# Editing a minibinder against a Stentor coeruleus UBC core domain protein

The surface that the binder covers consists of one face of a helix and the loops beside it. It belongs to a UBC core domain-containing protein from Stentor coeruleus, and it mixes greasy side chains with basic ones.

Target sequence: MIIFKTKRESEHPLLSVASLRLKKDLDELSTRRFSANHANTSISTPYLEGIYIYIPIQFHIKPFNNSLYSNAVFSTSIKVSPGYPFKPPEIYVLNQVYHPNINIDTGAVNMKILQSQYWKGNFTINDIMHSFEILINEPDLVCIPDNEINKEMVNLYISDYKEFCCRVKMTMDGGVFYERYTFEYNYGQAFKRRRIRNEPCGCAKRSRLYEEYQEIRAQIEMKNE

The binder is a helical miniprotein of 86 residues.

Starting design: MSLLERFIEQLEEEYEALLKEHEDNPEIQEALKRLYEESVSLMKEWFEEHSDGIDDDESESAIEEQLQDYVQIFVDNMEEIVEILQ

This is the structural model for those sequences.
Amino acid sequence: MIIFKTKRESEHPLLSVASLRLKKDLDELSTRRFSANHANTSISTPYLEGIYIYIPIQFHIKPFNNSLYSNAVFSTSIKVSPGYPFKPPEIYVLNQVYHPNINIDTGAVNMKILQSQYWKGNFTINDIMHSFEILINEPDLVCIPDNEINKEMVNLYISDYKEFCCRVKMTMDGGVFYERYTFEYNYGQAFKRRRIRNEPCGCAKRSRLYEEYQEIRAQIEMKNE
Amino acid sequence: MSLLERFIEQLEEEYEALLKEHEDNPEIQEALKRLYEESVSLMKEWFEEHSDGIDDDESESAIEEQLQDYVQIFVDNMEEIVEILQ
């Protein structure tokens, strides 16, 4: 099986350490997957772009009692460098989601398993997918993206969990936050008709309060000139 | 013999066994050679990056365990390339 083709034939990229290891990892997924049973996953054909190999994976979060992200879709890309498995891959969520460990600007996922002090060469794509599946419903309050909005998410998660949950639900319904981040409807097809009621959901009230908070902060910053 | 040299020698033994087993197949020979050279280069680079803290039995044992895992990864890769090219 040829794992990947490149435009250049002067090298044997299909036979590199990284590509051979990825072939084994992906074969493992087809026969044996380590799943927390929180998501249905679909894996698209990996592709080479530049020196990196990209593995598109969609996570469809199963309905789950008290799961905040029930029925959400996380469209991910695992970015694998030529140094794999000695260097960890990176994982990005390509659709906009409100989650403490997913950088709201870049989509980069911060997980303990991917940090150099914890990464081991015998970890596989399967281990990364398993860890991500758990992370969605069990945020890591220490491994936080270097982003002020993600830090605010963690603060809300700790100090005002109801407000955190409201913002997750509001962003999954879709809308623009901070006049800048566009969230698409993200409940899958079965929940697209959620808004057929005449009354706004309670999350709309809390979203307005969040917007008012941001306006007050902006006014304070202007006065401190 | 240094710690790294012991594991490179272990890898070399497996490599030479595969070369001998497939000595009549030039395509396999070339692929194994390229993969072996890449594997050794990566193992040396990893060791250089992680060996500056070896100063007790626990840190040395941790490095040894990882080197053993990497040798197994490279042996598995060499066996896989043979399977692909047959």

Every structure and outcome here is a computed prediction, and none is a laboratory measurement.

At the start, the binder's second helix sets L35, E38 and L42 against target V17, and L42 and W46 against target F86. Its third helix reaches target F86 through Y70 and F74, then runs along target L20, K23 and K24. Each mutant is made from, and compared with, the best design so far, called the current lead.

## Mutant 1: E38T/N77W

The predicted binding outlook for E38T/N77W is strongly negative. No reliable bound arrangement emerges, so there are no new contacts to read.

In the starting design, binder E38 lies against target S16 and V17 and hydrogen-bonds to the V17 backbone, while binder N77 rests on target L20. Threonine is probably too short to keep that bond, and tryptophan may be too bulky beside the target helix. Either edit could be responsible. The starting design remains the current lead.

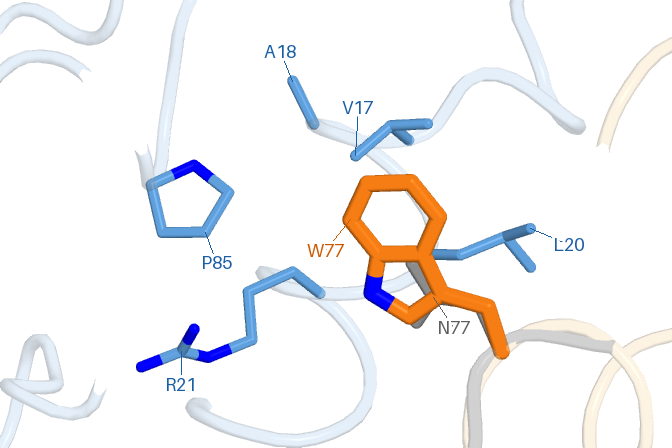
N77W is overlaid on the earlier design's pose near target V17, L20 and R21, with the old side chain gray, the new one orange and target residues blue. Here and below, any dashes link polar atoms that lie close in one sampled model; only those that persist from model to model count as bonds in the text.

## Mutant 2: Y70F/E80M

With Y70F/E80M, the binder is predicted to rank above the current lead.

On the binder's third helix, removing the hydroxyl of Y70 keeps the contact with target F86 and drops the one with G121. Binder E80 forms a salt bridge with target K23, but also sits near the like-charged target D27. M80 gives up both and spreads across target L20, K23 and K24.

Lysine has a long hydrocarbon stem beneath its charge, so a flexible, nonpolar methionine can plausibly make good use of a basic patch. The two edits share the credit, and both are carried forward.

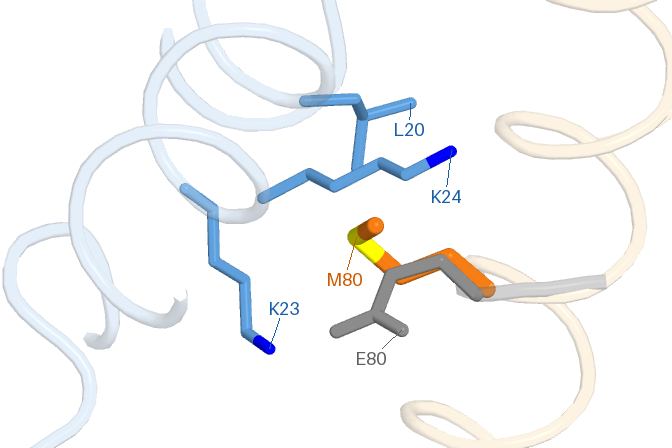
Binder edit E80M is shown with target L20, K23 and K24.

## Mutant 3: E37Q/F70Y

The predicted interface of E37Q/F70Y is worse than that of the current lead.

Binder position 37, on the second helix, has no lasting contact with the target as either residue. Tyrosine at binder position 70 stays on target F86 and regains G121, yet the extra contact brings no net benefit. This suggests that the site prefers a ring without a hydroxyl, which is costly to shield from water, although E37Q could contribute indirectly. The binder keeps F70.

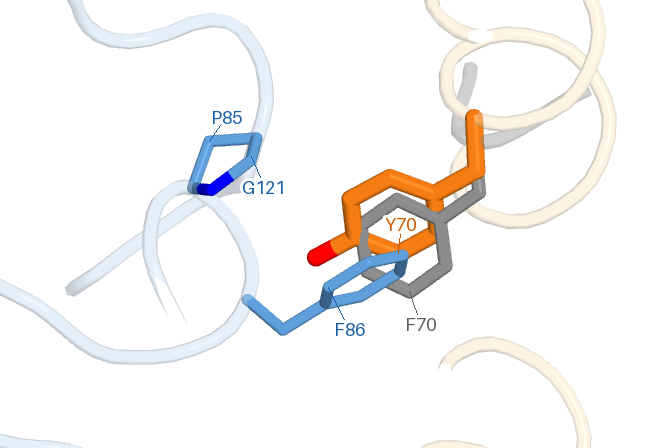
Binder edit F70Y is shown with target P85, F86 and G121.

## Mutant 4: L42A/E45Y/I84V

Set against the current lead, L42A/E45Y/I84V comes out far worse in prediction. The binder cannot be placed on the target with confidence.

In the current lead, binder L42 spans target V17 and F86, E45 grazes target K87, and I84 leans on target K23. Alanine and valine both remove nonpolar bulk, and tyrosine removes a negative charge near a lysine. A gap between target V17 and F86 is a plausible cause, but the edits cannot be separated. None is kept.

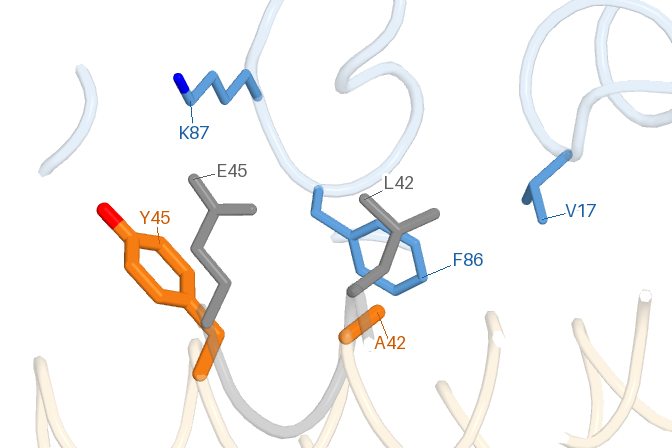
Binder edits L42A and E45Y are shown with target V17, F86 and K87.

## Mutant 5: L35A/S39T/I73F

The L35A/S39T/I73F binder is expected to bind much more weakly than the current lead. Its position on the target is left uncertain.

Before the edits, binder L35 covers target V17 and L20, S39 just brushes V17, and I73 sits on target P85. Alanine would uncover part of the greasy patch, while threonine and phenylalanine add bulk where there may be little room. The current lead stands.

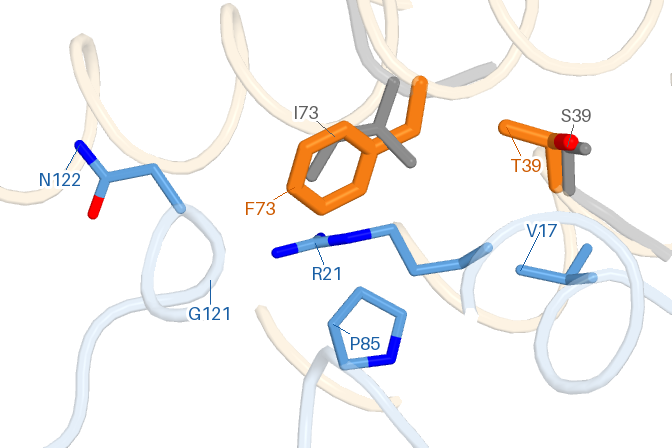
Binder edits I73F and S39T are overlaid on the earlier design's pose near target V17, R21, P85, G121 and N122.

## Mutant 6: L42I/I84L

For L42I/I84L, the predicted binding outlook is negative.

Binder I42 still meets target V17 and F86, and binder L84 still meets target K23, so the contacts do not explain the decline. Leucine and isoleucine are the same size but branch at different carbons. Isoleucine branches next to the backbone, which could alter the fit at position 42 and suits a helix somewhat less. Neither swap is kept.

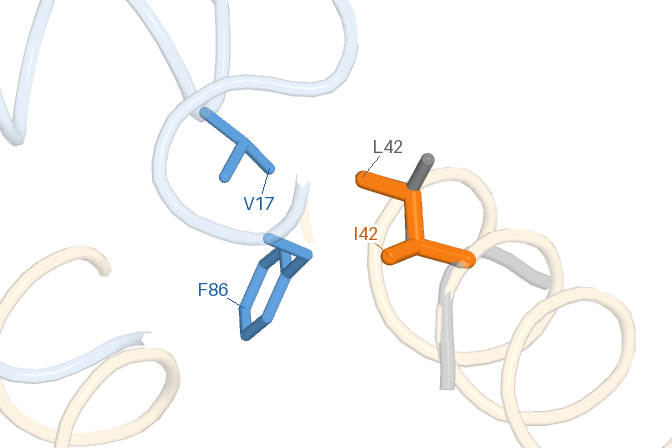
Binder edit L42I is shown with target V17 and F86.

## Mutant 7: E45G/F74W

With E45G/F74W, the binder likely ranks below the current lead in predicted binding.

Binder F74 touches both target V17 and F86, whereas W74 keeps only F86. A larger ring does not necessarily cover more of the target. Glycine at binder position 45 loses the faint contact with target K87 and may also loosen the second helix. Both edits are dropped.

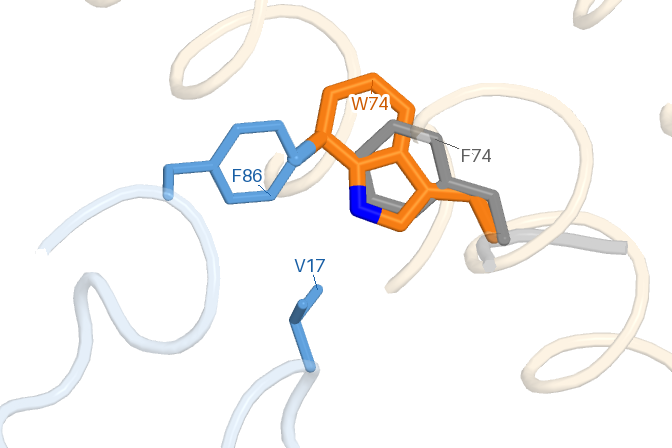
Binder edit F74W is shown with target V17 and F86.

## Mutant 8: D52G/N77L

The modelled interface of D52G/N77L is better than that of the current lead.

Binder position 52 stays clear of the target before and after. At binder position 77, asparagine reaches only target L20, while leucine nestles against V17, L20 and R21. Elsewhere, binder I73 loses its contact with target P85.

Leucine is close to asparagine in size, but it favors helices and offers a nonpolar surface to the target's greasy residues and arginine stem. That makes N77L the likelier source of the gain, though it is not tested alone. Both edits enter the current lead.

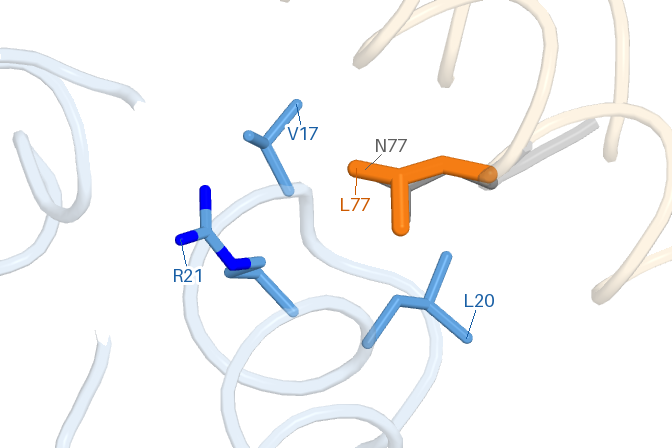
Binder edit N77L is shown with target V17, L20 and R21.

## Mutant 9: A31V/E49Q/L77K

Compared with the current lead, A31V/E49Q/L77K is predicted to be far worse. No dependable complex is found.

Binder A31 and E49 only skim target L15 and K87, respectively, whereas binder L77 is well seated on target V17, L20 and R21. Lysine there would put a positive charge on a greasy patch and beside an arginine. That is the most natural explanation, although the other edits may add to it. All are discarded.

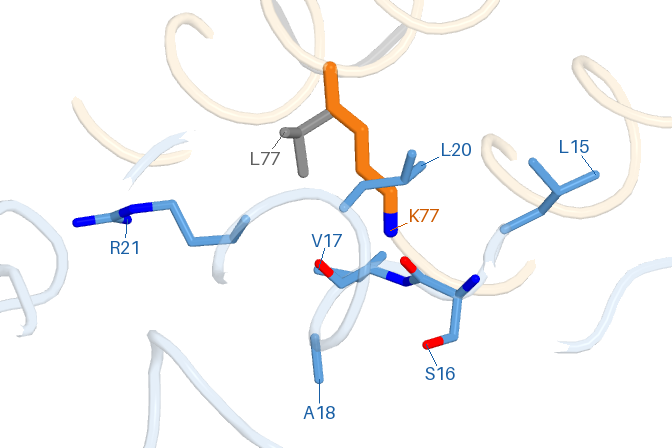
Binder edit L77K is overlaid on the earlier design's pose near target L15, V17, L20 and R21.

## Mutant 10: L18K/S41A/M43T

The L18K/S41A/M43T binder is predicted to bind much more strongly than the current lead.

Binder position 18, on the first helix, and position 41, on the second, make no sustained target contact before or after. Binder T43 comes just within reach of target F86, which M43 does not. Elsewhere, binder I84 gains target L15, binder L35 loses target L20, and binder F74 loses target V17 and F86.

These contacts do not account for so large a gain. The edits may act through the binder's own fold, perhaps by shifting how its helices sit together, and alanine does favor a helix more than serine. All three are carried forward.

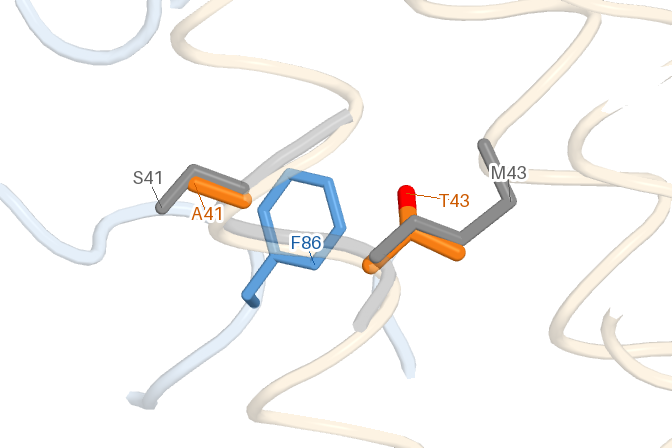
Binder edits M43T and S41A are shown with target F86.

## Mutant 11: L42Y/Q66N

The predicted binding outlook for L42Y/Q66N is about neutral.

Binder Y42 leaves target V17 but keeps F86, extends to P82 and G83, and hydrogen-bonds to the P82 backbone. On the binder's third helix, Q66 in the current lead lies against target K120 and hydrogen-bonds to the G121 backbone. The shorter N66 loses that bond and only grazes target W119, K120 and G121.

A gain at one site may offset a loss at the other, or both effects may be small. The current lead is unchanged.

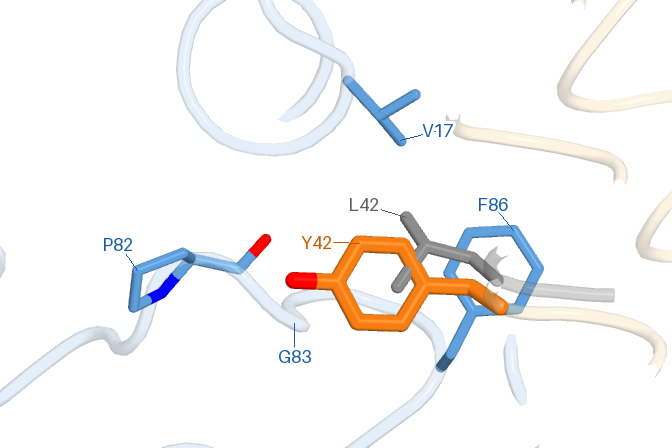
Binder edit L42Y is shown with target V17, P82, G83 and F86.

## Mutant 12: E38D/L42V/Q66E

With E38D/L42V/Q66E, the binder is predicted to rank far below the current lead.

Binder D38, one carbon shorter than glutamate, loses target S16 and the hydrogen bond to the V17 backbone, and hardly reaches V17 at all. Binder V42 holds target F86 but also lets go of V17. Binder E66 preserves the contacts of glutamine, and binder D76 gains a salt bridge with target K24.

The loss therefore probably comes from shortening the side chains around target V17, and the new salt bridge does not compensate. No edit is kept.

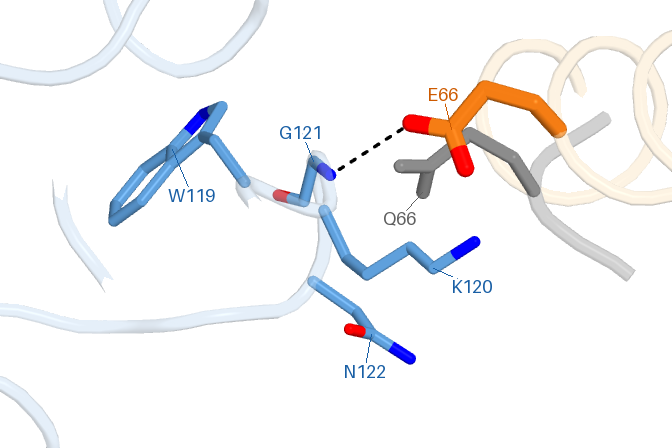
Binder edit Q66E is shown with target W119, K120, G121 and N122.

## Mutant 13: L35Q/L42Y/F70I

The computed interface of L35Q/L42Y/F70I is far worse than that of the current lead. The prediction settles on no convincing placement.

In the current lead, binder L35 rests on target V17, F70 on target F86, and L42 on both. Since L42Y is tolerated in mutant 11, suspicion falls on the polar glutamine beside target V17 and the lost aromatic ring beside F86. Tyrosine may compound these by pulling away from V17 too. The edits are set aside.

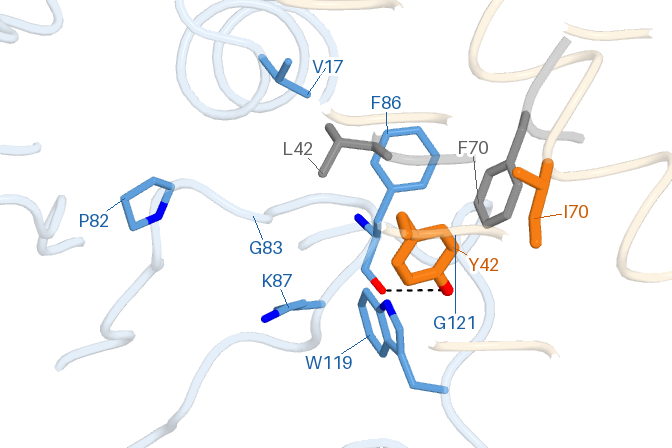
Binder edits L42Y and F70I are shown with target residues including V17, P82, G83 and F86.

## Mutant 14: F70Q/L77N

Against the current lead, F70Q/L77N comes out worse in prediction.

Binder Q70 still touches target F86, but with an amide in place of a ring. Binder N77 falls back to target L20, giving up V17 and R21. Binder Q66 and M80 lose target K120 and K24, respectively. In exchange, binder I73 gains target F86, I81 gains target L15, and D76 forms a salt bridge with target K24.

The result agrees with mutants 2 and 8 in suggesting that these binder positions prefer nonpolar side chains. The binder keeps F70 and L77.

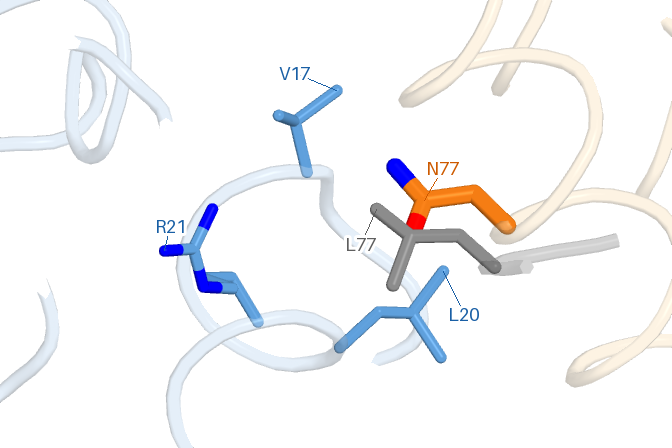
Binder edit L77N is shown with target V17, L20 and R21.

## Mutant 15: L42T/E45R

The L42T/E45R binder is expected to bind much more weakly than the current lead.

Like valine, threonine at binder position 42 keeps target F86 and loses V17. Binder E45, earlier only in light contact with target K87, forms a salt bridge with it in the current lead. R45 has no stable contact, plausibly because like charges repel. Binder I84 also loses target L15. Either edit could drive the decline, and neither is kept.

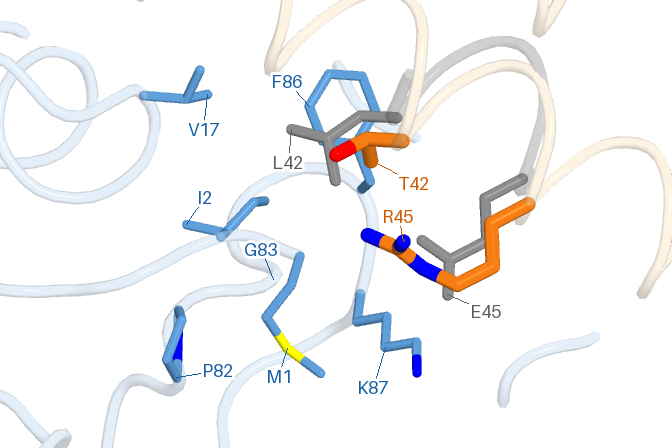
Binder edits L42T and E45R are shown with target residues including V17, F86 and K87.

## The resulting design

The best design overall is mutant 10, which carries L18K/S41A/M43T/D52G/Y70F/N77L/E80M. It ranks far above the starting design in predicted binding, and its interface is modelled with confidence.

Final design: MSLLERFIEQLEEEYEAKLKEHEDNPEIQEALKRLYEESVALTKEWFEEHSGGIDDDESESAIEEQLQDFVQIFVDLMEMIVEILQ

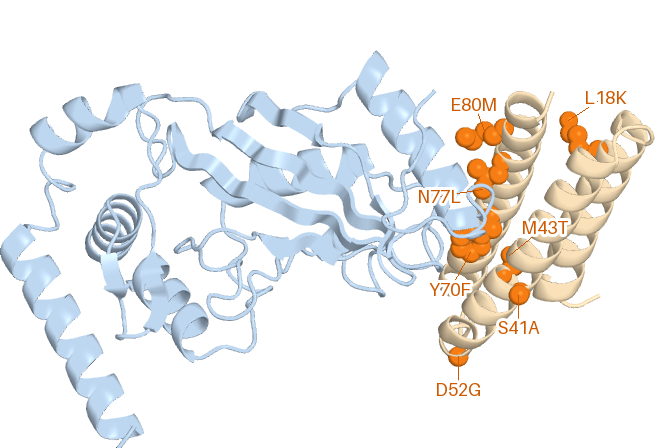
The whole final complex is shown with the target pale blue, the binder pale orange and the side chains that differ from the start as orange spheres.

## What this target wants from a binder

The predictions favor nonpolar cover over target V17, L20 and F86. Binder L35 and L42 cover V17, while L42, W46 and F70 gather around F86. Along the target helix, binder L77, M80, I81 and I84 lie on L15, V17, L20 and the basic residues R21, K23 and K24. Leucine at 77 and methionine at 80 appear to suit this stretch better than the original polar residues.

The favored polar contacts need reach and the matching chemistry. Binder E38 and Q66 hydrogen-bond to the target backbone at V17 and G121, and binder E45 pairs with target K87.

The predictions argue against shortening binder position 38 and against small or beta-branched residues at 42, where tyrosine is tolerated in one combination. They also disfavor small or polar residues at 35, replacing phenylalanine at 70, tryptophan at 74 or 77, and positive charge at 45 or 77. Every mutant combines edits, so these preferences remain inferences. Positions away from the interface also deserve attention, since a large predicted gain comes from edits that hardly touch the target.